The target was a DUF1320 domain-containing protein from Paenibacillaceae. Its site was a largely helical surface with an adjoining loop, and the binder was a nanobody of 112 residues. All the structures and outcomes here were predicted by computation, and none was measured in an experiment.

The target had this sequence: MANKILTTETYHEEVRGRLGVTEDVISNVDIDALSVLPIAEAKVIADVPDYAELVDDDRNYVYAAAVNMVAAILAPSMTARIAKSKKDFDFSIENQVVDWRARGIQLVDDAYALIDLISTVTPSADAPIFGVAGPTRFKERRRC

The nanobody started as: EVQLVESGGGLVQAGGSLRLSCVASGIIIDDSPMAWYRQPPGNERDWVATIWEEWSFYADSVKGRFTVSRDNAKNTLYLQMNSLEPEDTATYYCWDFSNNIWGQGTLVTVSS

A model of the two together, with the target as the first chain:
């Protein structure tokens, strides 16, 4: 299969939903482009290398993170895509309220928040367990 | 006055190397996704590589041979192409995701 994470038939609609647009703005071909979908998945997989083995909520989190990452890579191009899709007359609705660069950053942040919920993911893939939030037990060992 | 200008193309023998450059003006290229595409003669544009933040992604056909990078101080995207094969013959374009802007392209011809 070409897709590694986004394997259900609903992901196109989910990506468009994150961007608040219809298929005439972002087509399925746009989402599935090799410059978009595989890159978004690879960015998630870099932090979740065990993606294929995830079950239950963890599978839902990695899936949602991948949806967000696809939308994030597309977000900077949205002003141009909306202009091409709509006549000039209709542009005021979509362009008026969205800072697409900020939306893209938010989508990436939300994707990482979802990745952090995955039970096999540590706050940094190679980070030690110590941290600023831990009490004294963290500094020495959380147990023996 | 937003422009992307590719350069560095030319004729090279199989097994050779070239480094393509894409100089951006009127925009800042750091942090935003940028890509290289190529259009072989008589064919559609094919994705080659993308750089997004510190990550680089490659089409299977070029993995291990091509390296995408950028120099934010020079506002320039690079494609280092090694071990070139005749099938790499194409016009190479850079693309800025944010503005949906293409360069004019630079021709690479790989002869046997």
């Amino acid at each position: 299969m070409a897709n590694k994470i986004l394997t259900t038939e609903t992901y196109h609609e989910e990506v468009r939903g994150r961007l608040g647009v219809t298929e005439d703005v972002i087509s399925n071909v746009d989402i599935d482009a090799l410059s978009v979908l595989p890159i978004a998945e690879a960015k998630v997989i870099a932090d979740v290398p065990d993606y294929a083995e995830l079950v239950d909520d963890d599978r839902n989190y990695v899936y949602a993170a991948a949806v967000n990452m696809v939308a994030a890579i597309l977000a900077p191009s949205m002003t141009a895509r909306i202009a091409k899709s709509k006549k000039d007359f209709d542009f005021s609705i979509e362009n008026q309220v969205v800072d697409w660069r900020a939306r893209g950053i938010q989508l990436v942040d939300d994707a990482y928040a979802l990745i952090d919920l995955i039970s096999t993911v540590t706050p940094s893939a190679d980070a030690p367990i110590f941290g600023v939030a831990g009490p004294t037990r963290f500094k020495e060992r959380r147990r023996c | 006055e937003v422009q992307l200008v590719e350069s560095g193309g030319g004729l090279v023998q199989a097994g050779g190397s070239l480094r393509l450059s894409c100089v951006a003006s009127g925009i800042i290229i750091d942090d935003s996704p940028m890509a290289w595409y190529r259009q072989p003669p008589g064919n559609e544009r094919d994705w080659v590589a993308t750089i997004w933040e510190e990550w680089s992604f490659y089409a299977d056909s070029v993995k291990g041979r091509f390296t995408v990078s950028r120099d934010n101080a020079k506002n320039t995207l690079y494609l280092q192409m090694n071990s070139l094969e005749p099938e790499d013959t194409a016009t190479y374009y850079c693309w800025d995701f944010s503005n949906n802007i293409w360069g004019q392209g630079t021709l690479v011809t790989v002869s046997s």

Counting straight along each chain, rather than by an antibody scheme, the binder's CDR2 residues Thr50, Trp52 and Phe57 gathered around target Ile39, while its Glu53 and Trp55 met target Lys43. Framework residues Tyr37 and Trp47 held the target's loop at Ser35. Binder Pro33 and Phe97 rested on target Ile73, and binder Ser98 hydrogen-bonded to target Arg101.

The first design carried the binder mutations p.Trp52Lys, p.Trp55Gln, p.Trp95Tyr and p.Phe97Trp, and was predicted to bind more loosely than the start. It could not be placed reliably on the target. Trp52 had touched target Ile39, Met69 and Ile73, so putting a charge in that greasy patch was a plausible, though unproven, cause.

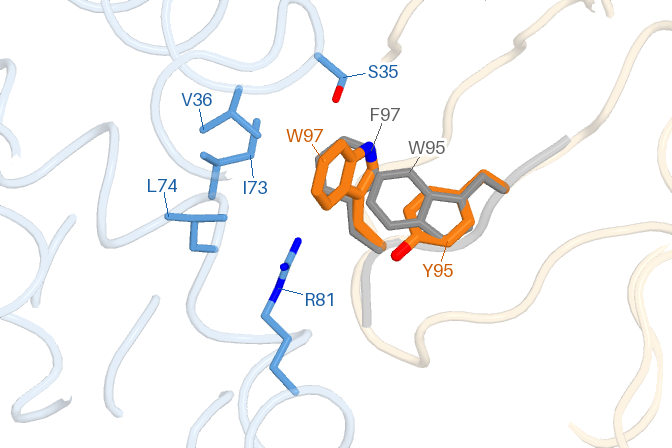
Mutations p.Phe97Trp and p.Trp95Tyr are laid onto the earlier pose, old side chains gray and new ones orange, near target Ser35, Ile73 and Arg81 in blue. Dashes in these pictures mark polar contacts in a single prediction; the text goes by what most predictions agree on, which may be fewer bonds.

Together, p.Ser32Asn, p.Pro33Arg, p.Thr50Ile and p.Phe57Tyr made the modelled nanobody bind worse than the start. No trustworthy pose emerged. Arginine may have fitted poorly where compact Pro33 had met target Ile73, but the mutations could not be separated.

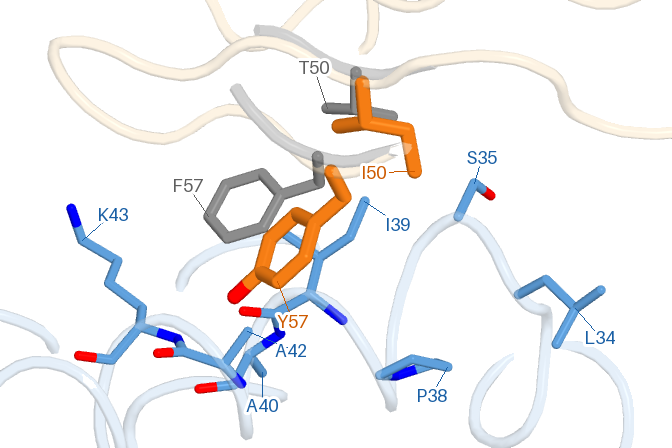
Mutations p.Phe57Tyr and p.Thr50Ile are laid onto the earlier pose near target Ser35, Ile39 and Ala42.

With p.Ser32Phe and p.Trp55Val, predicted recognition of the target was far better. Ser32 had only grazed target Arg101, whereas phenylalanine lay against target Pro76, Gly104 and Ile105. Val55 kept tryptophan's contact with target Lys43 and added Ile39 and Ala42. The pose shifted, and binder Asn99 gained a hydrogen bond to target Arg101. Either new nonpolar contact could have helped, and both mutations were carried forward.

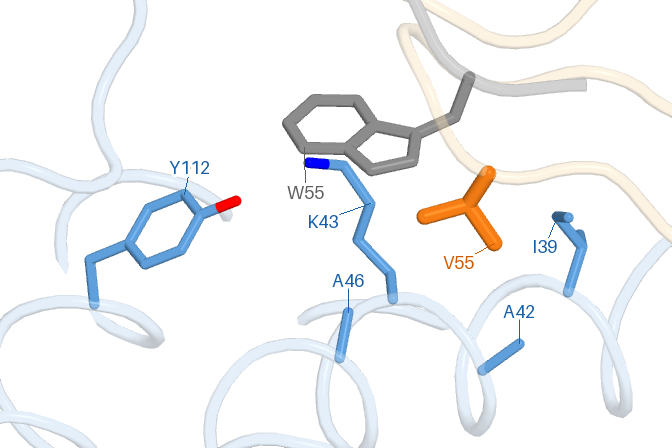
Mutation p.Trp55Val is shown beside target Ile39, Ala42 and Lys43.

The design with p.Asp31Asn, p.Phe32Lys, p.Glu53Asp and p.Val55Gly behaved computationally as a severely compromised binder, with no dependable pose. It removed both newly packed side chains and shortened the acid that had paired with target Lys43. Binder Lys32 may also have been repelled by target Arg101.

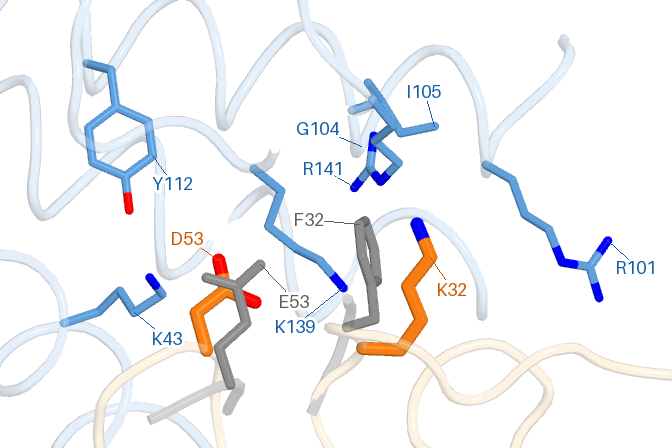
Mutations p.Phe32Lys and p.Glu53Asp are laid onto the earlier pose near target Lys43, Arg101 and Ile105.

The pair p.Phe32Asp and p.Phe57Ala was predicted to bind far more tightly than the best design so far, and was kept. Asp32 traded the ring's packing for a salt bridge with target Arg101. Ala57 gave up target Met1 and Pro38 but still touched Ile39, and binder Thr50 gained a hydrogen bond to the backbone of target Ser35. Charge pairing, a closer fit, or both may have contributed.

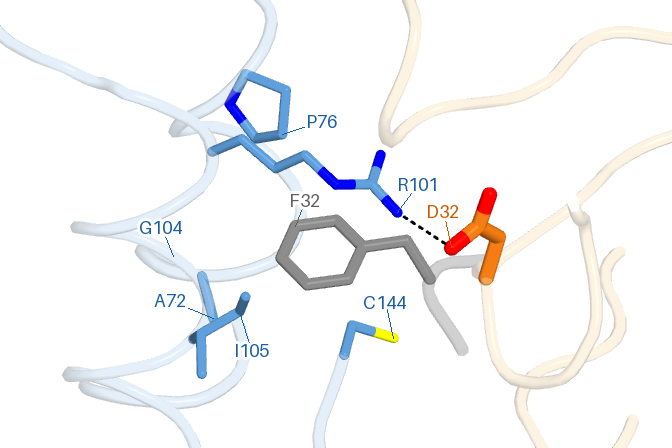
Mutation p.Phe32Asp is shown with target Pro76, Arg101 and Ile105.

Introducing p.Ser56Gly and p.Asn100Asp made computed binding worse. Binder position 56 only brushed the target before and after. Asn100, however, had touched target Ser77 and hydrogen-bonded to the backbone of Pro76, while aspartate found no stable partner, perhaps because it cannot donate such a bond.

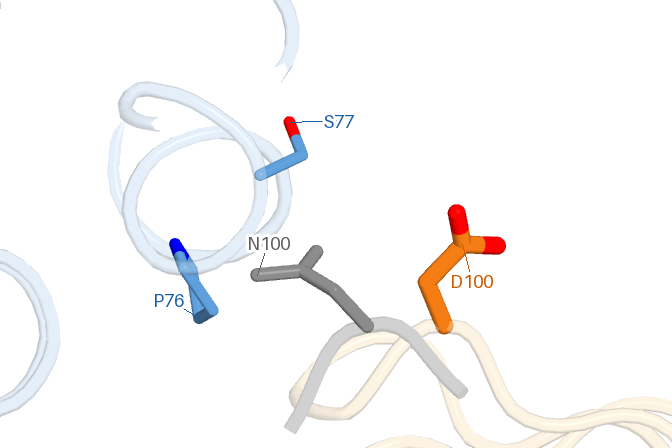
Mutation p.Asn100Asp is shown near target Pro76 and Ser77.

In the design with p.Asp32Glu and p.Asn100Asp, predicted recognition was poorer. Glu32 preserved the bridge to target Arg101, and this time Asp100 exchanged target Pro76 and Ser77 for a bridge to Lys84. An extra salt bridge was therefore no guarantee of improvement.

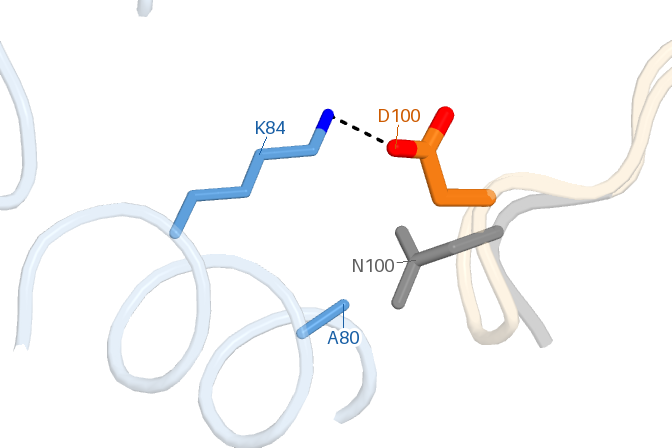
Mutation p.Asn100Asp is shown near target Ala80 and Lys84, with the old binder laid onto the new pose.

The design with p.Asp30Ser and p.Val55Phe was modelled as a much weaker binder. Neither residue at position 30 held the target, which pointed suspicion at 55. Phenylalanine kept target Ile39 and Lys43 but swapped Ala42 for Ala46, and binder Glu53 lost its packing against Lys43. The ring was probably too bulky for valine's niche.

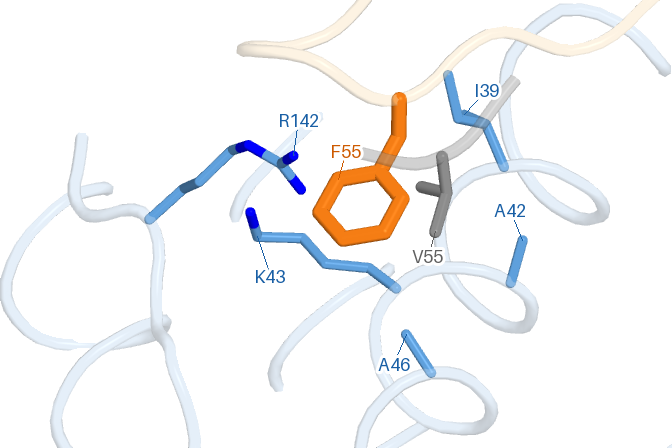
Mutation p.Val55Phe is shown among target Ile39, Ala42, Lys43 and Ala46.

With p.Asp30Leu and p.Ser98Ala, expected affinity was about level with the best design so far, which stayed in place. Position 30 still had no lasting contact. Position 98 bonded to target Arg101 through its backbone, so alanine could do the same job without a hydroxyl.

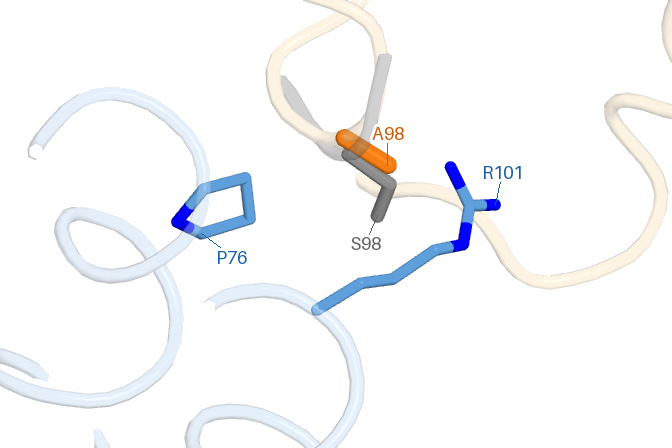
Mutation p.Ser98Ala is shown beside target Pro76 and Arg101.

Mutations p.Asp32Ala and p.Val55Asp made the nanobody bind worse in the prediction. Ala32 lost the bridge to target Arg101. Asp55 formed one with target Lys43, but surrendered valine's contacts with Ile39 and Ala42. The new charge pair apparently did not repay those losses.

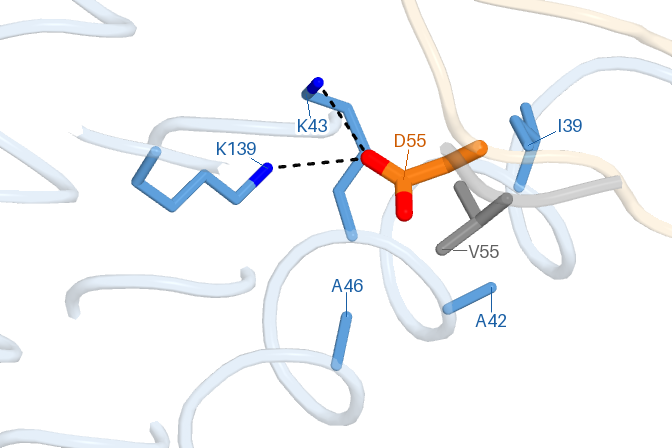
Mutation p.Val55Asp is shown with target Ile39, Ala42 and Lys43.

With p.Asp32Arg, p.Pro33Ala, p.Val55Tyr and p.Ser98Ile, computed recognition was far poorer. The pose was too uncertain to read new contacts from. Likely liabilities included a positive charge where Asp32 had paired with target Arg101, and a large ring at binder position 55.

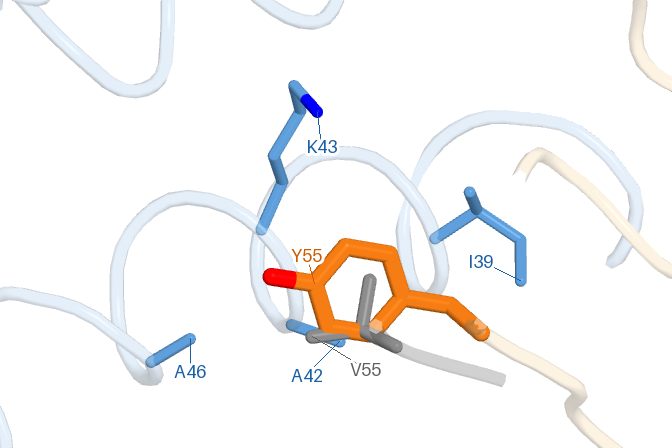
Mutation p.Val55Tyr is shown near target Ile39, Ala42, Lys43 and Ala46.

The design with p.Asp32Phe and p.Ala57Leu behaved as a compromised binder in the model. Phe32 replaced the salt bridge with packing against target Pro76, Arg101, Gly104 and Ile105, while binder Asp31 took over the pairing with Arg101. Leu57 reached beyond target Ile39 to Pro38 and Ala42, but binder Thr50 lost its bond to target Ser35. Touching more residues had not meant a better fit.

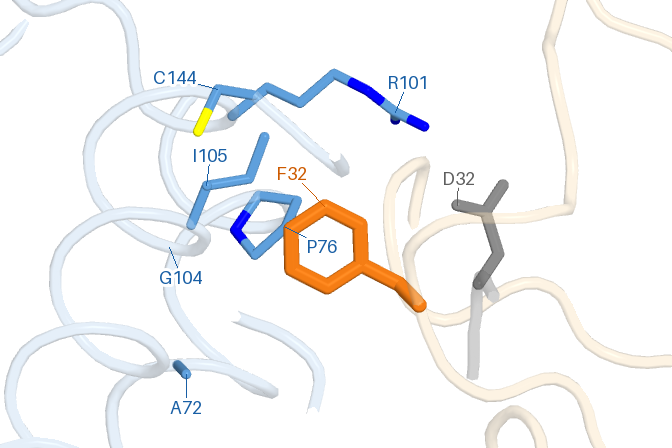
Mutation p.Asp32Phe is shown with target Pro76, Arg101, Gly104 and Ile105.

The combination of p.Ile28Tyr, p.Asp31Tyr, p.Pro33Gly and p.Ser98His was predicted to bind far more loosely. Tyr28 found no steady partner and Tyr31 reached target Lys139, but Gly33 let go of target Ile73, and His98 lost the backbone bond to target Arg101. The binder shifted, shedding its hydrogen bonds to target Ser35 and Trp52's contact with target Ile39. That suggested a disturbance across the interface.

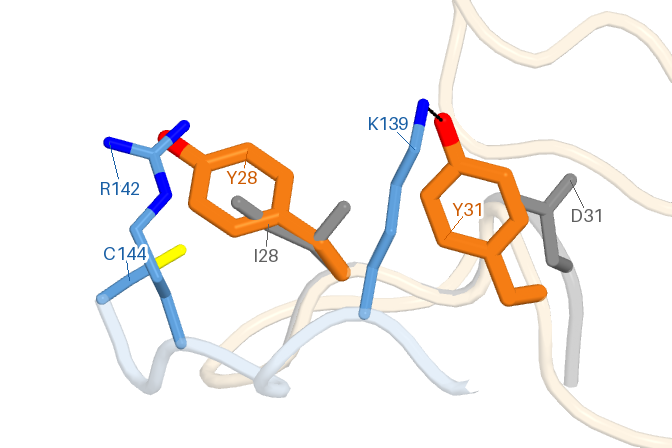
Mutations p.Asp31Tyr and p.Ile28Tyr are shown near target Lys139, Arg142 and Cys144, with the old binder laid onto the new pose.

Together, p.Asp32Asn, p.Glu54Gly, p.Val55Phe and p.Asn100Tyr made predicted binding far worse. Asn32 reduced the salt bridge with target Arg101 to a hydrogen bond, Gly54 lost a glancing contact, and Phe55 again left target Ala42. Tyr100 moved onto target Ala80, Arg81 and Lys84, but any benefit there was apparently outweighed.

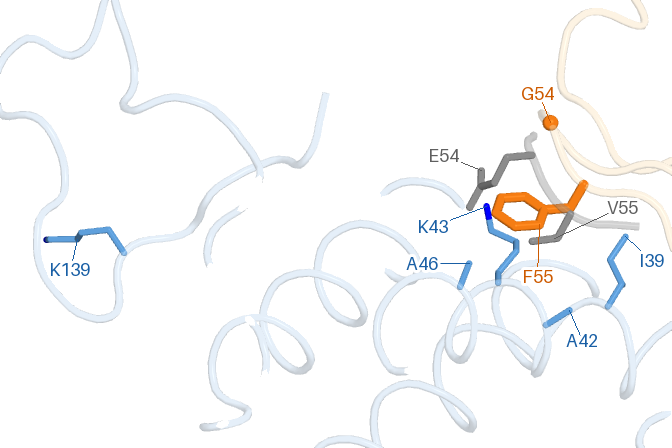
Mutations p.Val55Phe and p.Glu54Gly are shown near target Ala42, Lys43 and Ala46.

With p.Asp30Ser, p.Phe97Val, p.Ser98Ala and p.Asn100Phe, predicted recognition was better, and all four were carried forward. Ser30 made no steady contact. Val97 kept target Ile73 but left Ser35, which binder Tyr37 engaged more fully. Ala98 traded target Arg101 for packing against Pro76 and a backbone-to-backbone bond with Ser77. Phe100 lost asparagine's hydrogen bond but spread across target Ser77, Ala80, Arg81 and Lys84, where the long carbon stems of the basic residues may have suited a ring. No single mutation could claim the gain.

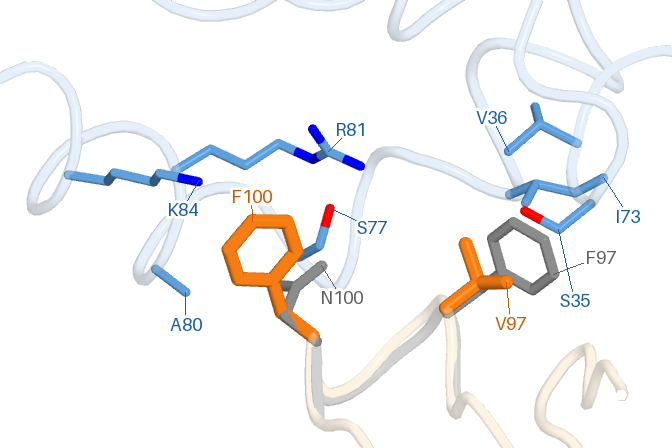
Mutations p.Asn100Phe and p.Phe97Val are shown near target Ile73, Ser77, Ala80, Arg81 and Lys84, with the old binder laid onto the new pose.

The design with p.Ala35Val and p.Asn99Asp was modelled as a weaker binder than the best design so far. Asp99 turned a hydrogen bond with target Arg101 into a salt bridge. Binder Val35 pressed on target Ser35, which alanine had only skimmed, while binder Tyr37 and Trp47 lost their bonds to that loop's backbone. Valine may have crowded the loop.

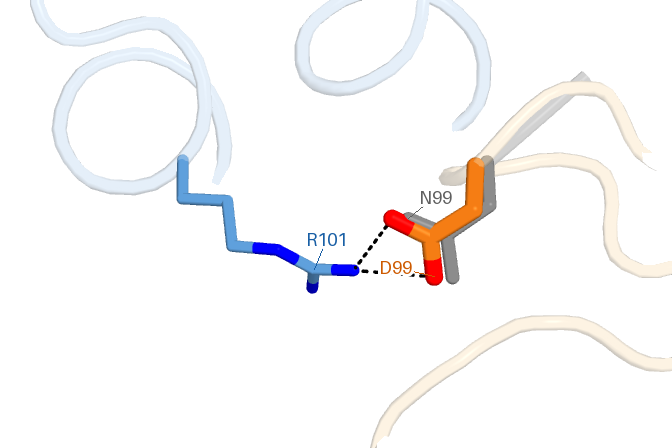
Mutation p.Asn99Asp is shown beside target Arg101.

The best design overall thus carried p.Asp30Ser, p.Ser32Asp, p.Trp55Val, p.Phe57Ala, p.Phe97Val, p.Ser98Ala and p.Asn100Phe, and was predicted to bind far better than the start, with a confidently modelled interface.

Its sequence was: EVQLVESGGGLVQAGGSLRLSCVASGIIISDDPMAWYRQPPGNERDWVATIWEEVSAYADSVKGRFTVSRDNAKNTLYLQMNSLEPEDTATYYCWDVANFIWGQGTLVTVSS

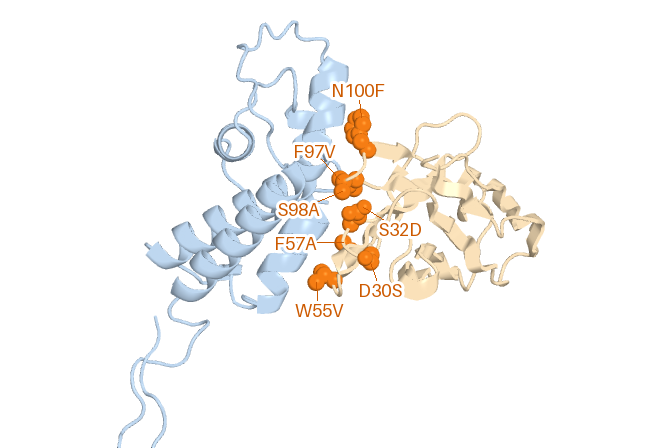
The whole final complex shows the target in pale blue and the binder in pale orange, with mutated side chains as orange spheres.

So what did this target want from a binder? Mutations always came in groups, so each preference remained an inference. The predictions favored a nonpolar center, with binder Trp52 spanning target Ile39, Met69 and Ile73, supported by compact Pro33, Thr50, Val55, Ala57 and Val97. Around it, they favored acids at binder positions 32 and 53, facing target Arg101 and Lys43, with binder Asn99 also bonding to Arg101. Framework Tyr37 and Trp47 held the target's Leu34 and Ser35, while a small residue at binder position 98 and phenylalanine at 100 followed the target helix from Pro76 to Lys84.

The predictions went against designs with a positive charge at binder position 32, a ring, an acid or glycine at 55, aspartate at 100, added bulk at 35 or 57, or the loss of Pro33 or Trp52. Above all, they favored snug side chains that preserved the surrounding hydrogen bonds over extra contacts bought at their expense.